# Changing a minibinder against human C11orf68

The target is the human UPF0696 protein C11orf68.

Target sequence: EDGFTAEHLAAEAMAADMDPWLVFDARTTPATELDAWLAKYPPSQVTRYGDPGSPNSEPVGWIAVYGQGYSPNSGDVQGLQAAWEALQTSGRPITPGTLRQLAITHHVLSGKWLMHLAPGFKLDHAWAGIARAVVEGQLQVAKVSPRAKEGGRQVICVYTDDFTDRLGVLEADSAIRAAGIKCLLTYKPDVYTYLGIYRANRWHLCPTLYESRFQLGGSARGSRVLDRANNVELT

Starting binder sequence: SPEEIREEIEELLEKAEELLEEAEKLFKEGVDPRKAKLLLMEVFKLLWEALRLAEKLGNRELLERAYELIRRAWELLLKLRELLK

Folding the sequences together gives this model.
């Protein structure tokens, strides 16, 4: 089921973090090498656990590209988890505002735009566009899941450094659209990921903060963005 | 039947707890963290199904048992992530 599938997917995504990643790091690798790297590791051909006919023989958790200006800062994740445990036993209400404050207090502010695509040319083309946008500096960091054995949809994650910075999140959406992406995008703060809070959770929290839908008509923005908490269009 | 569903949930929770205890032991001993990770993935599969059935049945006691095991499993998963990353 979709709600129970979301819980399973969250745990599998965390497990993938623990396996080797294939990384193009623009901070240490010339941009002129990107096209060759993309050709070697198209996400529709890189398998999660390796097999004959794939470009990889070992497990791959994620395929990632780091931009020139990428400055990793995961924040105080251990402190966040401890505060979360204490909060759950305190009797205080758990609301979206509570999660936002925990994220701010512990500096776990990153979040990501997500898109889901079937394996094949459209996925590989979308990933290449995102990867180029990262290397060219319009985006900071992105990753894509490798191909699962069952051949289900894969996910591209495009990170932003502060989910509380609405303008920065909207700028990332615009950069994604400028890369030619037309599918539905959803935005999830990392605080929900680290605390294991998914769509079907006991607190009825909604981990999806924004939705972005491609908009025909050629505006510079190229999308309509909905604030899920307030049911308000931002664009 | 509701009684058959309840018994299925209890079997899932019992198996999930058994595997979780094995994963916790492997983590504590430091012997095979990759096996601990694989056991945890099976734990989540079992707990996900137990939660789905418990919600359908509307049984609060079984829901609470599932949530507590999920909390324990997630805690261990994060510890493994820190160890293996």
């Amino acid at each position: 089921e979709d709600g129970f599938t979301a819980e399973h997917l969250a745990a599998e995504a965390m497990a993938a973090d623990m396996d080797p990643w294939l990384v193009f790091d623009a901070r240490t690798t010339p941009a002129t090498e990107l096209d060759a790297w993309l050709a070697k590791y198209p996400p529709s051909q890189v398998t999660r656990y390796g097999d004959p006919g794939s470009p990889n023989s070992e497990p791959v958790g994620w395929i990632a590209v780091y931009g020139q200006g990428y400055s990793p800062n995961s924040g105080d994740v251990q402190g966040l988890q401890a505060a979360w445990e204490a909060l759950q036993t305190s009797g205080r209400p758990i609301t979206p505002g509570t999660l936002r404050q925990l994220a701010i207090t512990h500096h776990v502010l990153s979040g990501k735009w997500l898109m889901h695509l079937a394996p094949g040319f459209k996925l590989d083309h979308a990933w290449a566009g995102i990867a180029r946008a990262v290397v060219e500096g319009q985006l900071q960091v992105a990753k894509v899941s490798p191909r699962a054995k069952e051949g289900g949809r894969q996910v591209i994650c495009v990170y932003t450094d502060d989910f509380t910075d609405r303008l920065g999140v909207l700028e990332a959406d615009s950069a994604i659209r400028a890369a030619g992406i037309k599918c539905l995008l959803t935005y999830k703060p990392d605080v929900y990921t680290y605390l294991g809070i998914y769509r079907a959770n006991r607190w009825h929290l909604c981990p999806t903060l924004y939705e972005s839908r491609f908009q025909l008509g050629g505006s510079a923005r190229g999308s309509r963005v909905l604030d899920r908490a307030n049911n308000v269009e931002l664009t | 039947s509701p009684e058959e569903i309840r018994e299925e949930i209890e079997e899932l929770l019992e198996k999930a707890e058994e595997l979780l205890e094995e994963a916790e032991k492997l983590f504590k001993e430091g012997v095979d963290p990759r096996k601990a990770k694989l056991l945890l993935m099976e734990v989540f599969k079992l707990l996900w199904e137990a939660l789905r059935l418990a919600e359908k049945l509307g049984n609060r006691e079984l829901l609470e048992r599932a949530y507590e095991l999920i909390r324990r499993a997630w805690e261990l998963l994060l510890k493994l992530r820190e160890l293996l990353k």

Nothing here is measured in a lab: the structures are computed, and each outcome is a prediction drawn from the modelled interface.

1. What happens when the binder changes from L to E at position 38 and L to I at position 51? The mutant ranks slightly worse than its parent, the starting design, and is dropped. Both positions lie in binder helix 2, where 38 has no lasting target contact either way. L51 rests against the target's F4 and I51 does not, perhaps because isoleucine branches closer to the backbone. Binder E64 also loses its salt bridge to target R202.

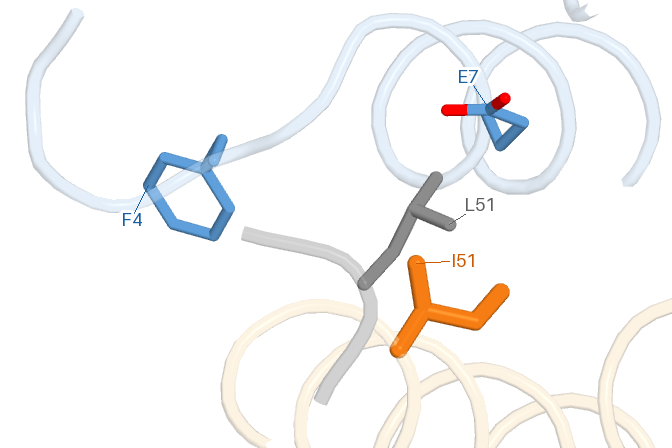
L to I at position 51 beside target F4 and E7, with the old side chain gray, the new one orange and target residues blue. These views use one predicted model apiece and draw its polar contacts as dashes; the discussion ignores those that don't recur across predictions.

2. How does L to E at position 38 fare alongside E to L at position 55? This pair comes out slightly ahead in the prediction and becomes the parent. Position 38 still stays clear of the target, while 55, further along helix 2, meets target F4 before and after. Leucine may be a slightly better neighbor for that aromatic ring, though neither change is tested alone.

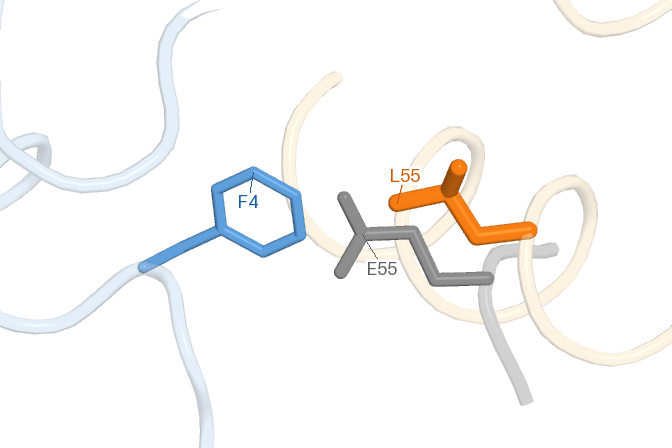
E to L at position 55, with target F4.

3. What about F to L at position 44, together with L to E at position 55? The combination is predicted to be neutral, so the parent stays. In helix 2, the smaller L44 only grazes target A11, where phenylalanine sat snugly, and E55 only brushes target F4. Binder W48 now reaches A11, which may compensate, while binder L80 loses target M18.

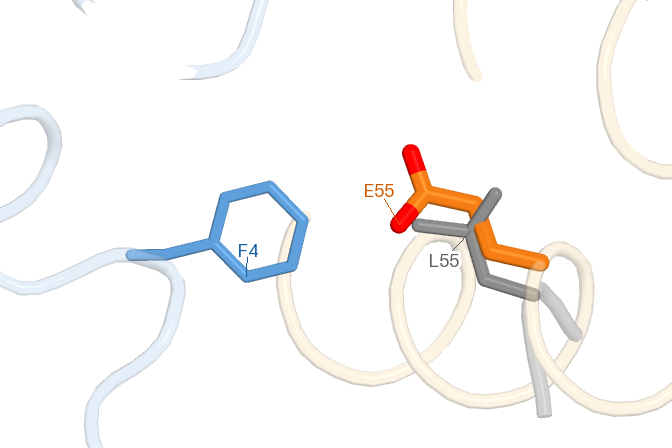
L to E at position 55, with target F4.

4. What follows from K to R at position 37, Y to W at position 67 and E to Q at position 75? The mutant outperforms the parent in silico, and all three changes carry forward. In helix 2, R37 keeps lysine's salt bridge to target D19 and adds a hydrogen bond to the backbone of target A15, as arginine's broad, donor-rich tip allows. In helix 3, W67 lies against target R202 as tyrosine did. Q75 touches target E85 and forms a backbone hydrogen bond with target Q81, whereas E75 had no stable partner. Removing a negative charge near E85 may help, but the credit cannot be divided.

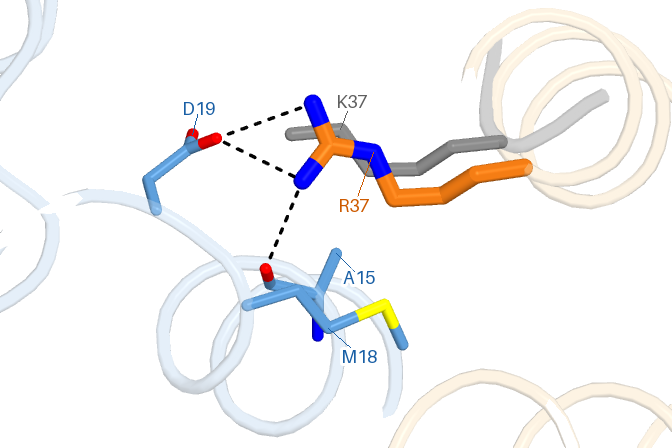
K to R at position 37, with target A15, M18 and D19.

5. Where do L to E at position 55, I to V at position 70 and Q to R at position 75 leave the design? It is a better predicted binder and takes over as parent. R75 lies along target Q81 and pairs its charge with target E85, which binder R71 releases. E55 still meets target F4, and position 70 in helix 3 remains out of contact. Elsewhere, binder W48 gains a hydrogen bond to target H8, and binder W67 shifts from target R202 to F4, so the gain may reflect this wider rearrangement.

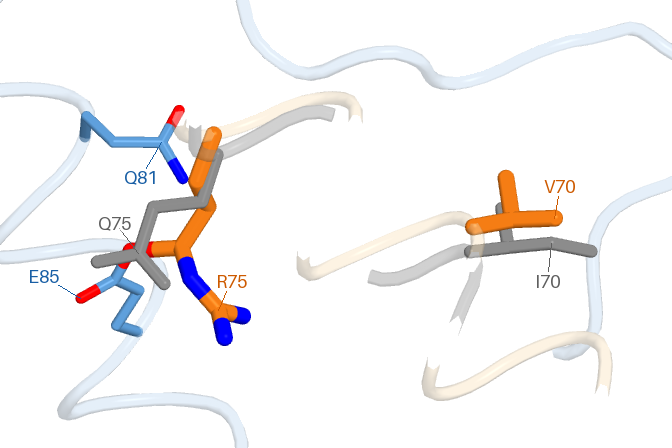
Q to R at position 75 and I to V at position 70, with target Q81 and E85.

6. What is the effect of L to K at positions 19 and 26, E to D at position 64 and K to R at position 79? The set ranks slightly better and is kept. Positions 19 and 26 in helix 1 and 64 in helix 3 have no regular target partner before or after. R79 just skims target Q81, and binder M41 loses target A15. The contacts do not explain this small gain.

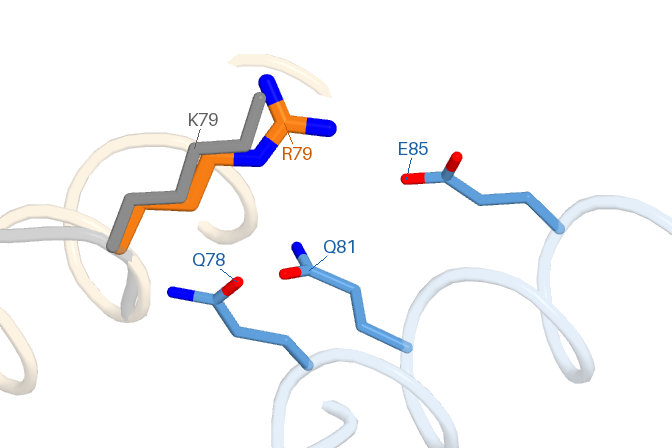
K to R at position 79, with target Q78, Q81 and E85.

7. Do E to Q at position 38 and R to Q at position 75 shift the ranking? The mutant comes out about level with the parent, which stays. Position 38 again sits outside the interface. Q75 replaces the salt bridge to target E85 with a hydrogen bond, suggesting that a positive charge is optional here.

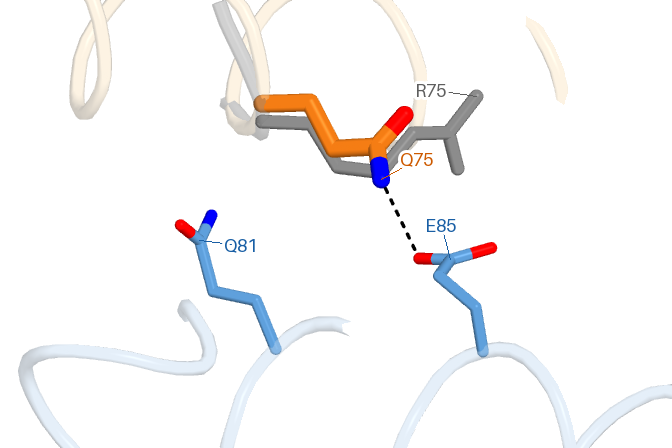
R to Q at position 75, with target Q81 and E85.

8. And if R to Q at position 75 comes with L to M at position 80? The prediction is essentially unchanged, and neither is adopted. Q75 gives up the salt bridge but stays against target Q81 and E85. In helix 3, M80 covers target M18 as leucine did, one nonpolar side chain standing in for another. Other contacts come and go without a net effect.

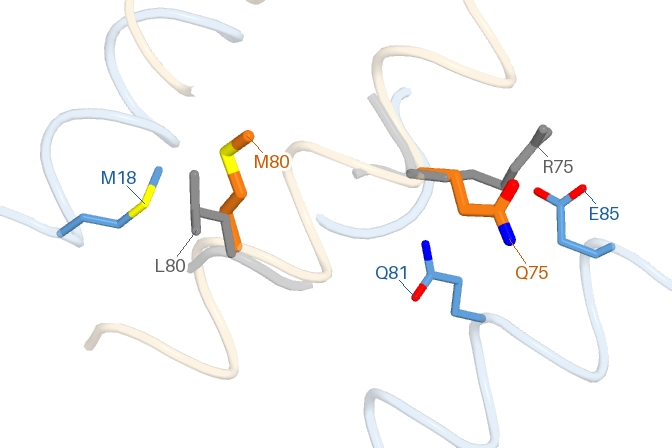
R to Q at position 75 and L to M at position 80, with target M18, Q81 and E85.

9. How does the binder take F to Y at position 44 plus R to Q at position 75? It falls far behind in the prediction, and the parent stands. Q75 hydrogen-bonds to target E85, and Y44 still contacts target A11. However, binder R34 loses its salt bridge to target D19, and binder K45 and W48 lose target H8 and E7, respectively. Since Q75 is tolerated in mutants 7 and 8, suspicion falls on tyrosine, whose added hydroxyl may fit poorly beside the nonpolar A11.

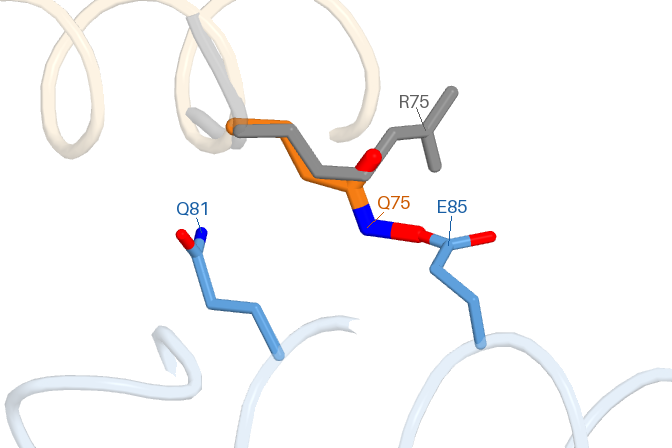
R to Q at position 75, with target Q81 and E85.

10. What do R to Q at position 71 and R to M at position 75 do together? They rank about the same as the parent and are not retained. In helix 3, R71 sat near the like charge of target R202, whereas Q71 hydrogen-bonds to target W84, Q88 and the L195 backbone. M75 exchanges the salt bridge to target E85 for nonpolar contact with W84 and L195. The gains and losses may cancel.

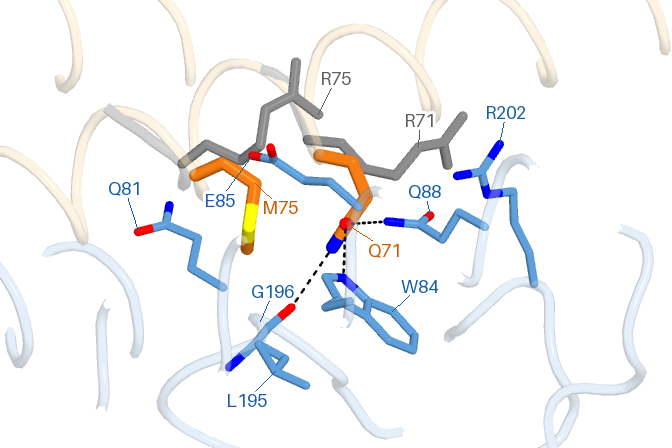
R to M at position 75 and R to Q at position 71, with target Q81, W84, E85, Q88, L195 and R202.

11. What comes of R to Q at position 75 with R to K at position 81? This mutant underperforms in silico and is set aside. Q75 hydrogen-bonds to target Q81 and E85. Near the end of binder helix 3, K81 preserves the salt bridge to target D17 but loses arginine's contact with target Y194. Given the earlier tolerance of Q75, lysine is the likelier cause: arginine's flat, wide tip seems to matter beyond its charge.

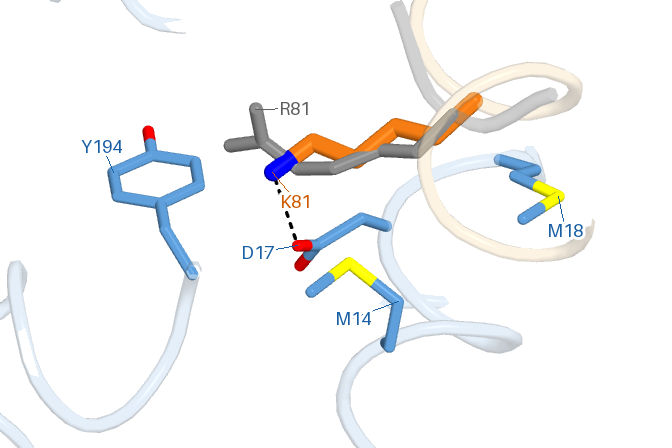
R to K at position 81, with target M14, D17, M18 and Y194.

12. How do K to L at position 45, R to Q at position 71 and L to V at position 78 compare with the parent? The trio is predicted to be beneficial and forms the new parent. L45 in helix 2 keeps lysine's contact with target H8. Q71 removes a positive charge near target R202, hydrogen-bonds to the backbone of target G196 and touches target W203. The smaller V78 in helix 3 holds target Q81 and Y194 but lets go of M14 and V77. Nearby, binder W74 gains a hydrogen bond to the target's T193 backbone, and binder R81 gains one to Y194. The helix may seat better, though no single change can claim that.

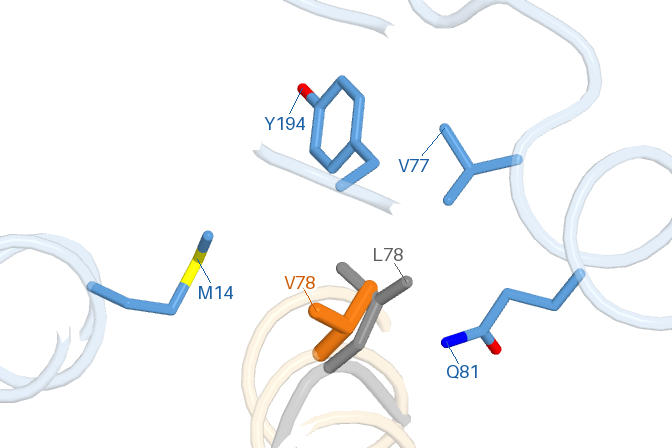
L to V at position 78, with target M14, V77, Q81 and Y194.

13. What about W to V at position 74 and V to S at position 78? The result is a far poorer predicted binder and is discarded. In the parent, W74 spreads from helix 3 across target A10, A11, M14, G196 and Y198 and hydrogen-bonds to the backbone at T193 and Y194, while V78 meets target Q81 and Y194. The mutant cannot be placed reliably on the target, so its contacts are unknown. Losing the large ring probably removes an anchor, although the small, polar serine may contribute.

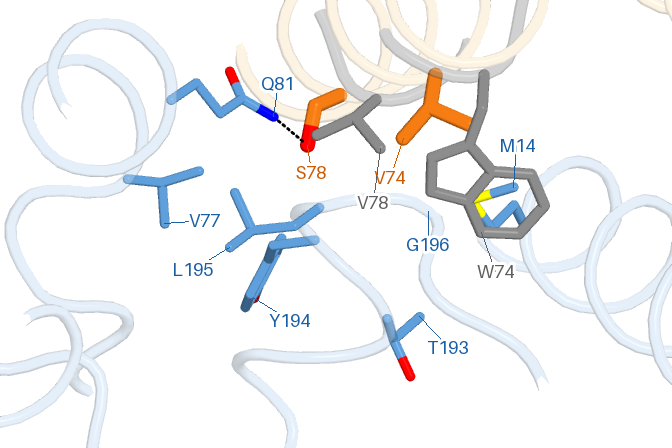
W to V at position 74 and V to S at position 78, with target M14, V77, Q81 and T193 through G196.

14. Where does a mutant with M to L at position 41, L to K at position 45 and R to Q at position 75 land? It ranks worse, leaving the parent in place. In helix 2, L41 retains target A11 and E12 and adds A15, while K45 still meets target H8. Q75 adds a hydrogen bond to target Q81 but leaves E85, and binder L77 loses target A11. These mixed shifts offer no clear explanation.

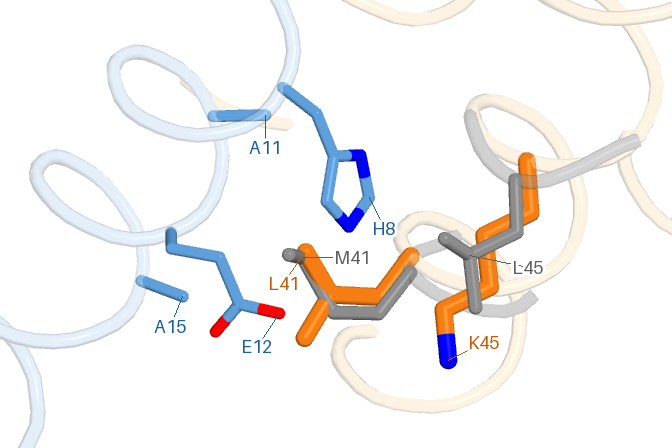
M to L at position 41 and L to K at position 45, with target H8, A11, E12 and A15.

15. What happens with R to E at position 60, R to M at position 75 and L to Y at position 84? The mutant comes out slightly ahead in the prediction, and these helix 3 changes are kept. Position 60 stays off the target, and Y84 makes only glancing contact with target M18, where leucine sat closely. M75 keeps the backbone hydrogen bond with target Q81 and trades target E85 for W84 and L195. That nonpolar patch plausibly suits methionine, though M75 brings no net gain in mutant 10 and is not isolated here.

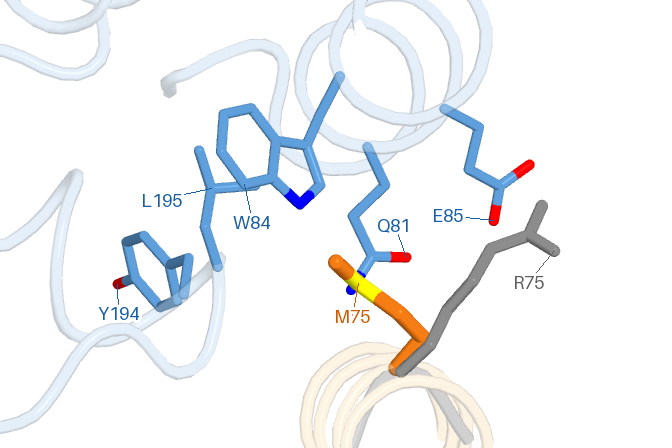
R to M at position 75, with target Q81, W84, E85, Y194 and L195.

Mutant 15 is the best design overall. It ranks far better than the start, and its interface is predicted with confidence.

Final binder sequence: SPEEIREEIEELLEKAEEKLEEAEKKFKEGVDPRKARELLMEVFLLLWEALRLAEKLGNEELLDRAWELVQRAWMLLVRLRELYK

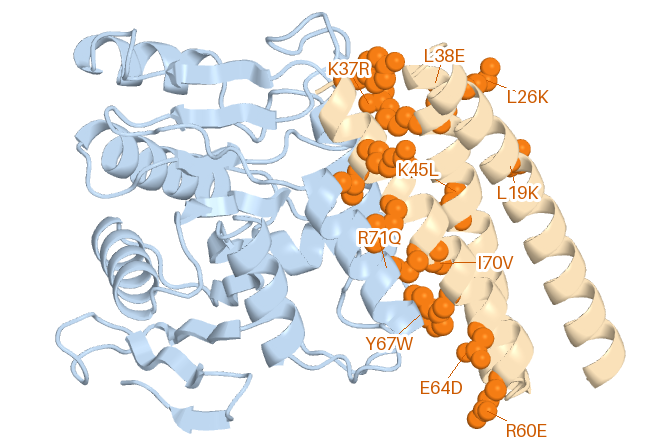
The final complex, with the target pale blue, the binder pale orange and side chains that differ from the start as orange spheres.

So what does this target want? The predictions favor a largely nonpolar face on binder helices 2 and 3, edged with polar contacts. Its apparent anchor is a large aromatic, binder W74, bridging the target's A10 to M14 stretch and its T193 to Y198 segment. Binder M41, F44 and L77 surround target A11, while W48, L51 and W67 cover target F4. A compact nonpolar residue fits at binder position 78.

At the edges, the better-ranked designs use arginines at 37 and 81 to pair with target D19 and D17, and a neutral glutamine at 71 to hydrogen-bond near the target's positive R202. Binder position 75 is permissive, accepting glutamine, arginine or methionine, and 55 takes glutamate or leucine.

The predictions argue most strongly against shrinking binder positions 74 and 78 together and against tyrosine at 44, then against lysine at 81, and mildly against isoleucine at 51. Leucine at 41 combined with lysine at 45 is also suspect. Each of these comes with other changes, so any preference at a single position remains an inference.